Mutational analysis of a minibinder against a SinR family protein

The target is a SinR family protein from the Parcubacteria group, and the sequence used may represent a single domain. Its binding site combines helical surfaces with neighbouring loops and a strand.

Target sequence: MTHLISYSLHRPGQEYSRLYKAIESISGTYWHHTTSAWLVETPLSAKQVYDLISPYALDANDEIVVFRLQGDWYGKINESDGLNWLHKRKFL

Starting design, a 93-residue minibinder: NSLASLKLLFKVQKKILRLIEKDPEKALKEIEKFLKKKGISLEAFQYARSWRFLIEIIIEATDKKEKKNAIKLLKDIAESVKKAIKEREAALN

Here is the predicted structure of the unmutated complex.
Amino acid sequence: MTHLISYSLHRPGQEYSRLYKAIESISGTYWHHTTSAWLVETPLSAKQVYDLISPYALDANDEIVVFRLQGDWYGKINESDGLNWLHKRKFL
Amino acid sequence: NSLASLKLLFKVQKKILRLIEKDPEKALKEIEKFLKKKGISLEAFQYARSWRFLIEIIIEATDKKEKKNAIKLLKDIAESVKKAIKEREAALN
Repeated sequence: MTHLISYSLHRPGQEYSRLYKAIESISGTYWHHTTSAWLVETPLSAKQVYDLISPYALDANDEIVVFRLQGDWYGKINESDGLNWLHKRKFL
Repeated sequence: NSLASLKLLFKVQKKILRLIEKDPEKALKEIEKFLKKKGISLEAFQYARSWRFLIEIIIEATDKKEKKNAIKLLKDIAESVKKAIKEREAALN
């Protein structure tokens, strides 16, 4: 299963190193080629992903949403590794 | 196959849940042993990675609330593994 993690963070980015480590640690492979979004492969539910990472959203105004992705995708990715990663996914 | 890997993982999860409060370092060794096994399915491997991270949090936690929340997540994930086993077994009928 592939999940989109989308966030809006209201502190300097260096304060969120534990959030980034949490996202990286739960996935065997991930995609992070935009400033505020990750794609992660995990058998966890969207709620389990949220519950695991949300303790590290430090500001009261921080926002995190997690979606399980199914179906089609389309886009423009300038980096070939990011594009290749997307083509290897099965959005089931 | 994935069902066999999930069944093996769930046995390890039950062992770890008995250890986690008294000896979290031993719990970490048990999940790391599972992660090093050859032939485990990708699904079981990914469940086990989430558990390794949570066990590491429990070891490093200085706050009882953080530790309690991590243990709750271990249990929640173990229930998901148990449900996945039941679903796979039902599909064999």

All structures are computed, and each change in binding reflects how a prediction rates the variant's interface, not a measurement.

The binder initially engages through its third and fourth helices. On helix 3, E43, Q46 and Y47 gather around target loop residue P43, and R49 hydrogen-bonds to the backbone of target S25 and S27. Binder F53 lies against target A22, S25, L52 and Y56, while binder L54 also meets target L52. On helix 4, E66 forms a salt bridge with target R18, L73 rests on target D51, I77 contacts target L44, and S80 hydrogen-bonds to target Q48. All mutations are in the binder, and each variant is built on and compared with the running best.

1. L73→M leaves predicted binding about the same. Leucine on helix 4 contacts target D51, and the longer methionine also reaches target L52. The added nonpolar contact brings no evident benefit, and the starting design remains the running best.

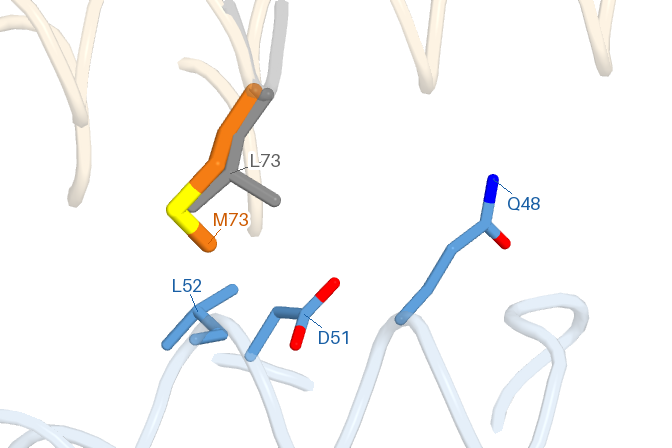
L73→M beside target Q48, D51 and L52, with the old side chain in gray, the new one in orange and target residues in blue. Each close-up shows one of several predicted models, with close polar atoms joined by dashes; the text follows the consensus of the predictions, so the two can differ.

2. With Q46→E and S80→K, predicted binding is essentially unchanged. Glutamate 46 keeps the contact with target P43, adds target S27 and hydrogen-bonds to the backbone of target G28. Lysine 80 exchanges serine's bond to target Q48 for one to the target P43 backbone, and lies along target L44 and S45. Gains and losses may cancel, and neither mutation is kept.

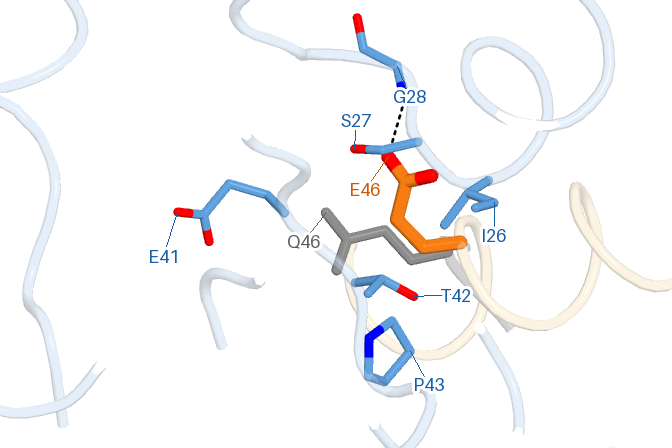
Q46→E with target S27, G28, E41 and P43.

3. The variant carrying D76→E, I77→L and S80→A is expected to be a weaker binder. Aspartate 76 only grazes target Q48, whereas the longer glutamate places its negative charge near target D51. Leucine 77 retains target L44 and adds target Q48, but alanine 80 cannot make serine's hydrogen bond to that glutamine. Repulsion and the lost bond are both plausible causes, and the set is dropped.

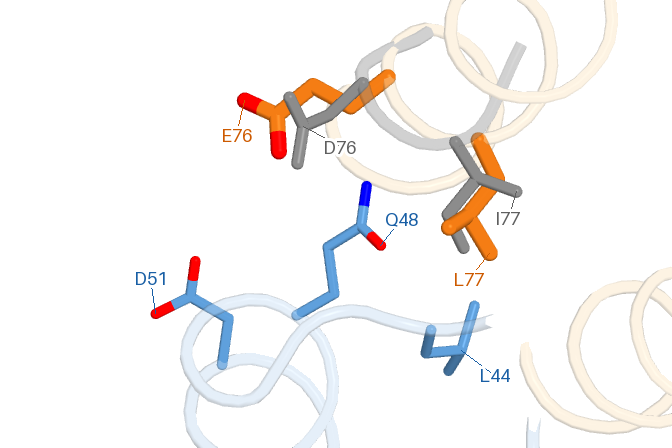
I77→L and D76→E near target L44, Q48 and D51.

4. R49→H with I85→V gives stronger predicted binding. Arginine bonds to the backbone of target S25 and S27, while histidine keeps the bond to S25 and rests against both serines. Nearby, binder S50 gains a backbone-to-backbone hydrogen bond with target I26, and binder Q46 gains contact with target S27 and E41. Position 85 has no persistent target contact in either form. A compact ring may let helix 3 settle against the loop, although the two mutations are not tested apart. Both enter the running best.

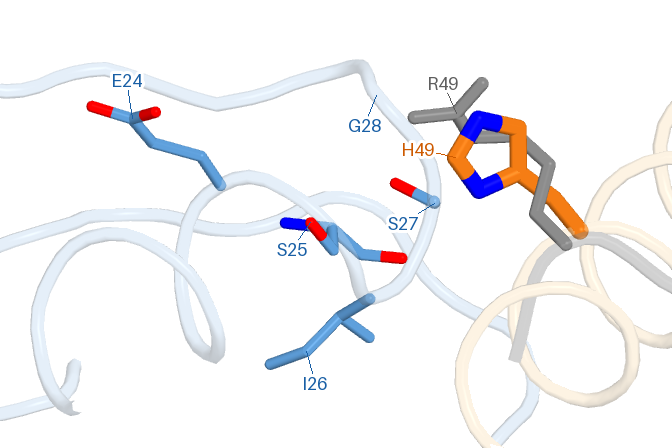
R49→H alongside the target segment from E24 to G28.

5. Predicted binding is much weaker with F53→L. Leucine on helix 3 touches target A22, S25 and L52, just as phenylalanine does, so the contact partners alone do not explain the loss. The broad aromatic ring may cover this helical surface better than a branched side chain can. F53 stays.

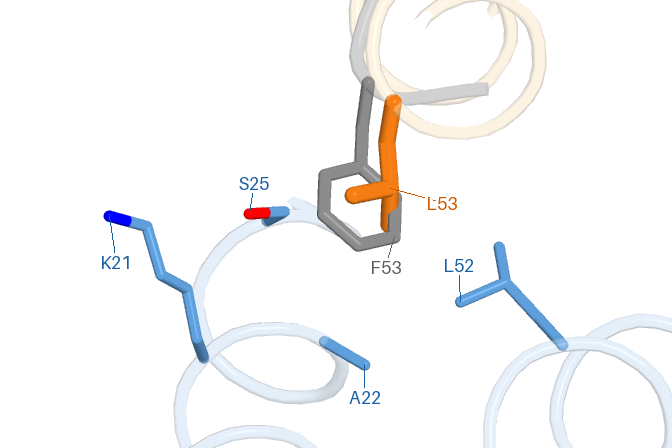
F53→L against target K21, A22, S25 and L52.

6. L42→R is expected to make a stronger binder. Leucine at this helix 3 position has no lasting contact with the target, whereas arginine forms a salt bridge with E41 on the target strand. That pairing appears to outweigh both the nearby positive charge of target R89 and the loss of packing between binder Q46 and target E41. This variant becomes the running best.

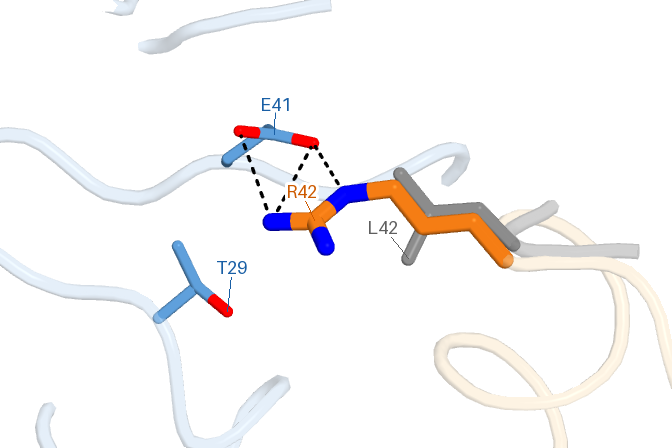
L42→R with target T29 and E41.

7. Together, I57→V, A61→S and N69→D strengthen predicted binding. Residue 57 on helix 3 only brushes target Y56 before and after, loop residue 61 makes no sustained target contact, and residue 69 on helix 4 gives up marginal contact with target D51 and P55. Elsewhere, binder L54 regains contact with target L52, and binder L73 gains target Q48. The benefit may therefore be indirect, through better seating of the helices, and cannot be assigned to one mutation. All three are carried forward.

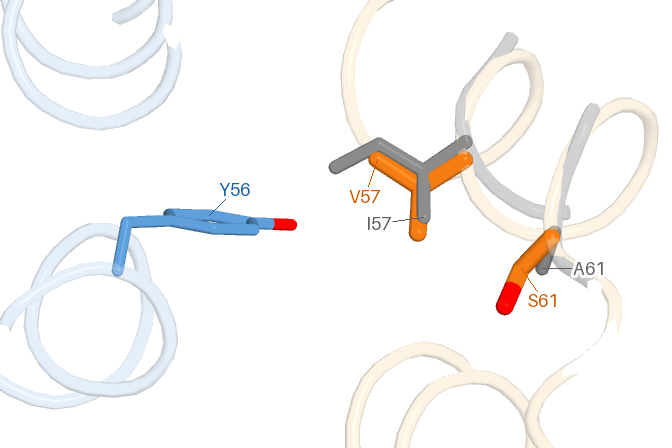
I57→V and A61→S, shown with target Y56.

8. Combining H49→R, S61→A and D76→E makes predicted binding far weaker. Arginine bonds to the backbone of target E24, S25 and S27 but lacks histidine's packing, and binder Q46 and S50 lose their hold on target S27 and I26, respectively. Glutamate 76 remains near the like-charged target D51 and loses aspartate's backbone hydrogen bond to target Q48. Residue 61 still has no regular partner. Poorer seating on the loop would agree with variant 4, though the other mutations may contribute. None is kept.

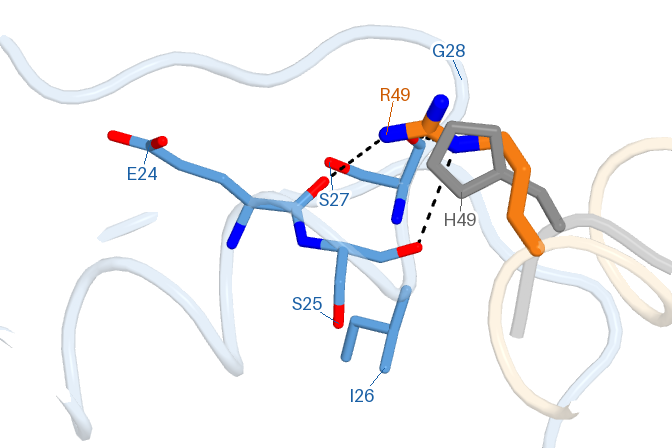
H49→R beside target E24, S25, I26 and S27.

9. H49→Y with E66→F has little net effect on predicted binding. Tyrosine loses histidine's hydrogen bond but lies across target S25, S27 and G28, consistent with a ring suiting this loop. Phenylalanine 66 replaces a salt bridge to target R18 and a hydrogen bond to target Y56 with packing against target P55 and Y56. Packing may compensate at each position, or one mutation may offset the other. The running best is unchanged.

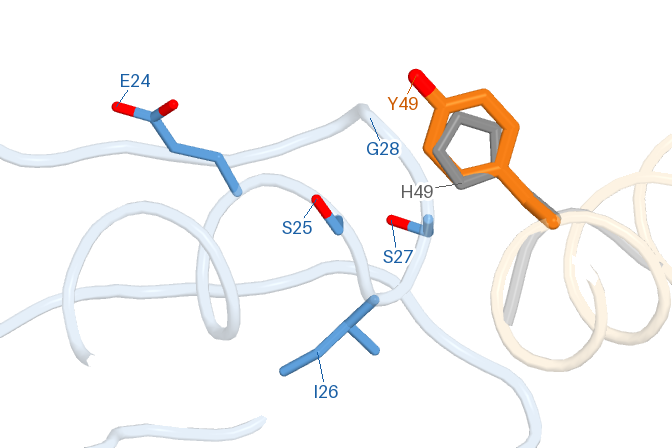
H49→Y beside target S25, S27 and G28.

10. A weaker binder is expected from Q46→M and L73→I. Glutamine 46 hydrogen-bonds to the side chain and backbone of target E41, whereas methionine occupies the same area without those bonds. Leucine 73 spans target Q48, D51 and L52, but isoleucine, which branches closer to the backbone, reaches only D51. Either loss could account for the result, and both mutations are discarded.

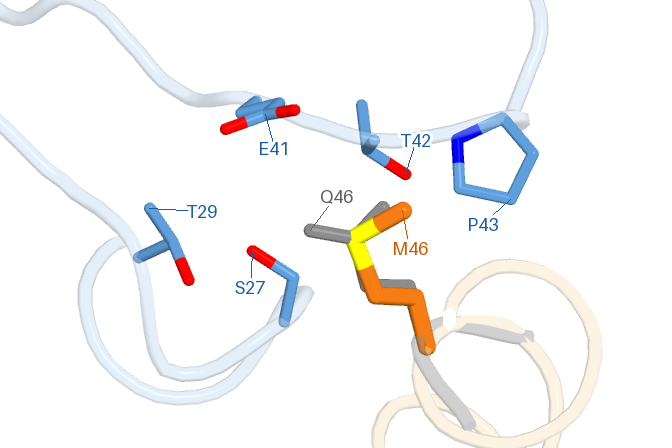
Q46→M among target S27, E41 and P43.

11. Predicted binding weakens with L54→M and L73→Q. Methionine 54 preserves leucine's contact with target L52. Glutamine 73 still meets target D51 and L52 and adds a hydrogen bond to the D51 backbone, but loses target Q48. Partly burying a polar amide may cost more than that bond returns, and the flexible methionine may also fit less well. Both leucines are retained.

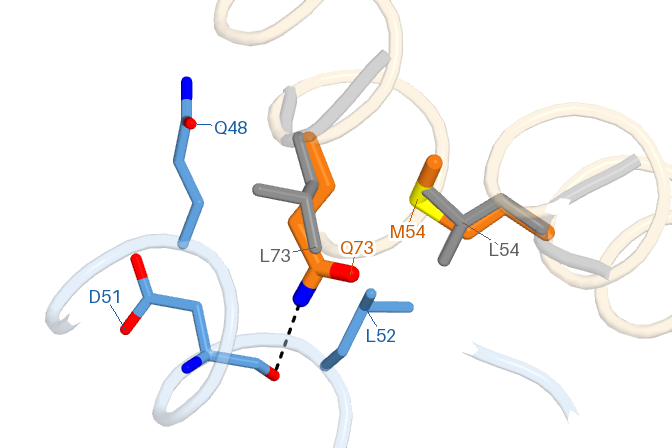
L73→Q and L54→M facing target Q48, D51 and L52.

12. The variant with R42→P and Q46→Y is predicted to bind more weakly. Proline removes the salt bridge to target E41 and may disturb helix 3. Tyrosine keeps contact with target S27 and P43 and bonds to target T29, but forfeits glutamine's hydrogen bonds to target E41. The new bond apparently does not make up for releasing this acidic residue, and the variant is set aside.

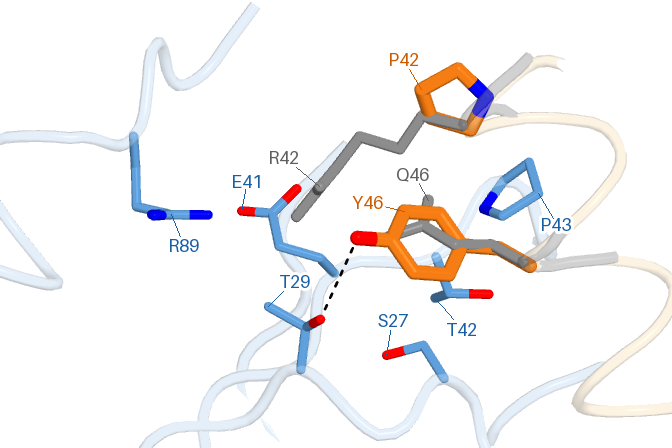
Q46→Y and R42→P with target S27, T29, E41, P43 and R89.

13. E43→Y, H49→N and S50→L yield what is expected to be a much weaker binder. Tyrosine 43 sits on target P43 as glutamate does, but asparagine 49 scarcely reaches target S25, leaving histidine's contacts unreplaced. Leucine 50 touches target I26 and L44 in place of serine's hydrogen bonding to the I26 backbone. Binder Q46 and L73 also lose contacts, suggesting that added bulk at 50, loss of the ring at 49, or both, shift the binder. The running best stands.

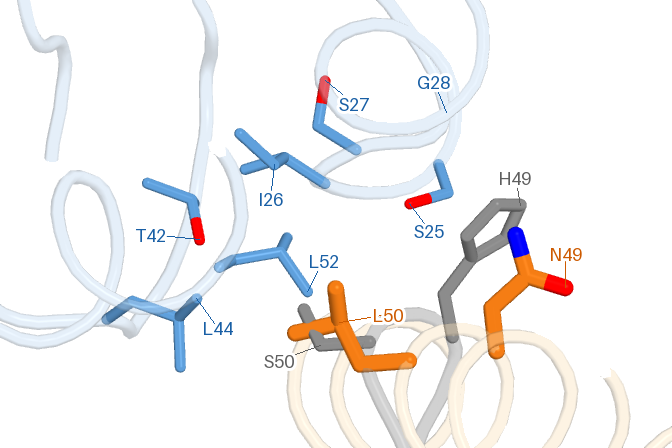
S50→L and H49→N near target S25, I26, S27 and L44.

14. With V57→I and S80→E, predicted binding falls sharply. Glutamate 80 makes only glancing contact with target Q48, to which serine hydrogen-bonds. Isoleucine 57, like valine, hardly meets target Y56, yet binder L54 loses contact with target L52, reversing a gain seen in variant 7. Both mutations may contribute, and neither is adopted.

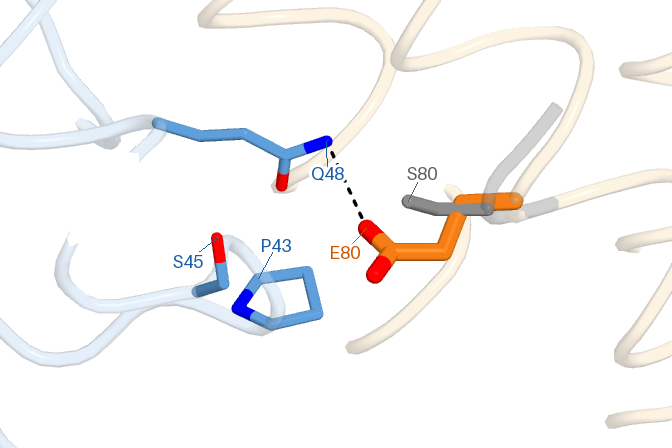
S80→E with target P43, S45 and Q48.

15. V57→L alone weakens predicted binding. Valine skims target Y56, and leucine only skims target R18 and Y56. Meanwhile, binder L54 parts from target L52, and binder E66 loses its hydrogen bond to target Y56. As with isoleucine, the larger side chain seems to unsettle neighbouring contacts while adding little of its own. Valine stays.

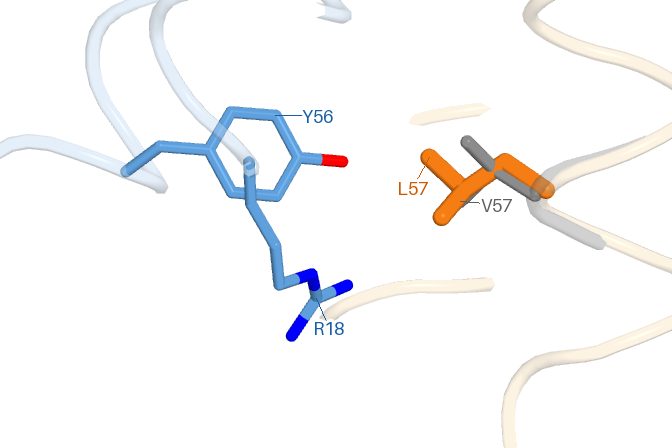
V57→L near target R18 and Y56.

16. F53→A is expected to give a weaker binder. Alanine keeps contact with target S25 but cannot reach target A22 or L52, and binder L54 also loses target L52. Because leucine is disfavoured here too, in an earlier background, the site probably prefers the shape of the ring to hydrophobicity alone. The running best keeps F53.

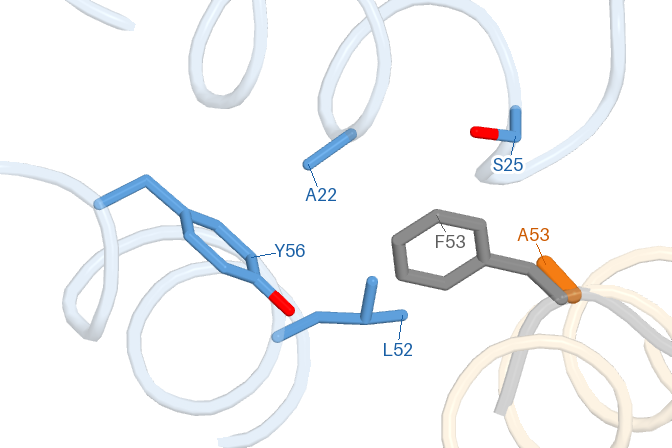
F53→A against target A22, S25, L52 and Y56.

17. Predicted binding is weaker for R42→Q with E43→H. Neutral glutamine makes only slight contact with target E41, where arginine forms a salt bridge, while histidine 43 maintains glutamate's contact with target P43. Given variant 6, the lost charge pair is the likelier cause. Neither mutation is kept.

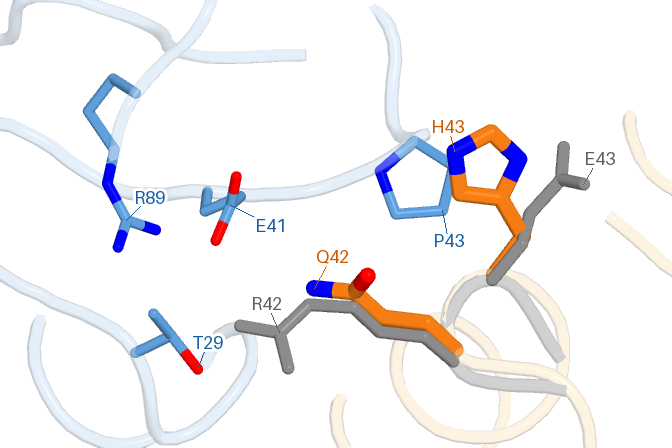
R42→Q and E43→H with target T29, E41, P43 and R89.

The best design overall is variant 7, which carries L42→R, R49→H, I57→V, A61→S, N69→D and I85→V. Its predicted binding is much stronger than that of the starting design, and its interface is modelled with confidence.

Final sequence: NSLASLKLLFKVQKKILRLIEKDPEKALKEIEKFLKKKGISREAFQYAHSWRFLIEVIIESTDKKEKKDAIKLLKDIAESVKKAVKEREAALN

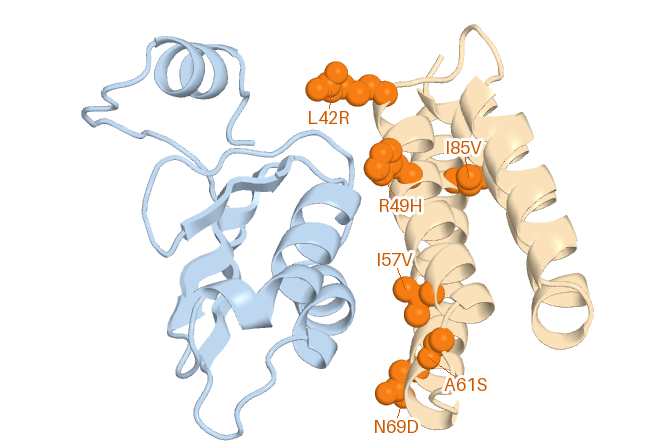
The final complex, with the target in pale blue, the binder in pale orange and side chains that differ from the start as orange spheres.

Against this target, the predictions favour a helix 3 that engages target E41 and lies close along the target S25–G28 segment. This calls for a long, positive side chain at binder position 42 and, judging from combined mutations, a hydrogen-bonding glutamine at 46, a ring such as histidine at 49 and a small serine at 50. Phenylalanine is preferred at 53, against target A22, S25 and L52, with leucine at 54 and a compact valine at 57. Binder E43 and Y47 cover target P43, although Y47 is never varied. On helix 4, the favoured design places leucine 73 across target Q48, D51 and L52, isoleucine 77 on target L44 and serine 80 at target Q48. Binder E66 pairs with target R18 but may be replaceable.

The predictions argue most directly against removing the ring at 53 or enlarging 57. With less certainty, because the mutations come in groups, they also disfavour giving up the polar bonds to target E41, arginine or asparagine at 49, bulk at 50, isoleucine or glutamine at 73, glutamate at 76, and alanine or glutamate at 80.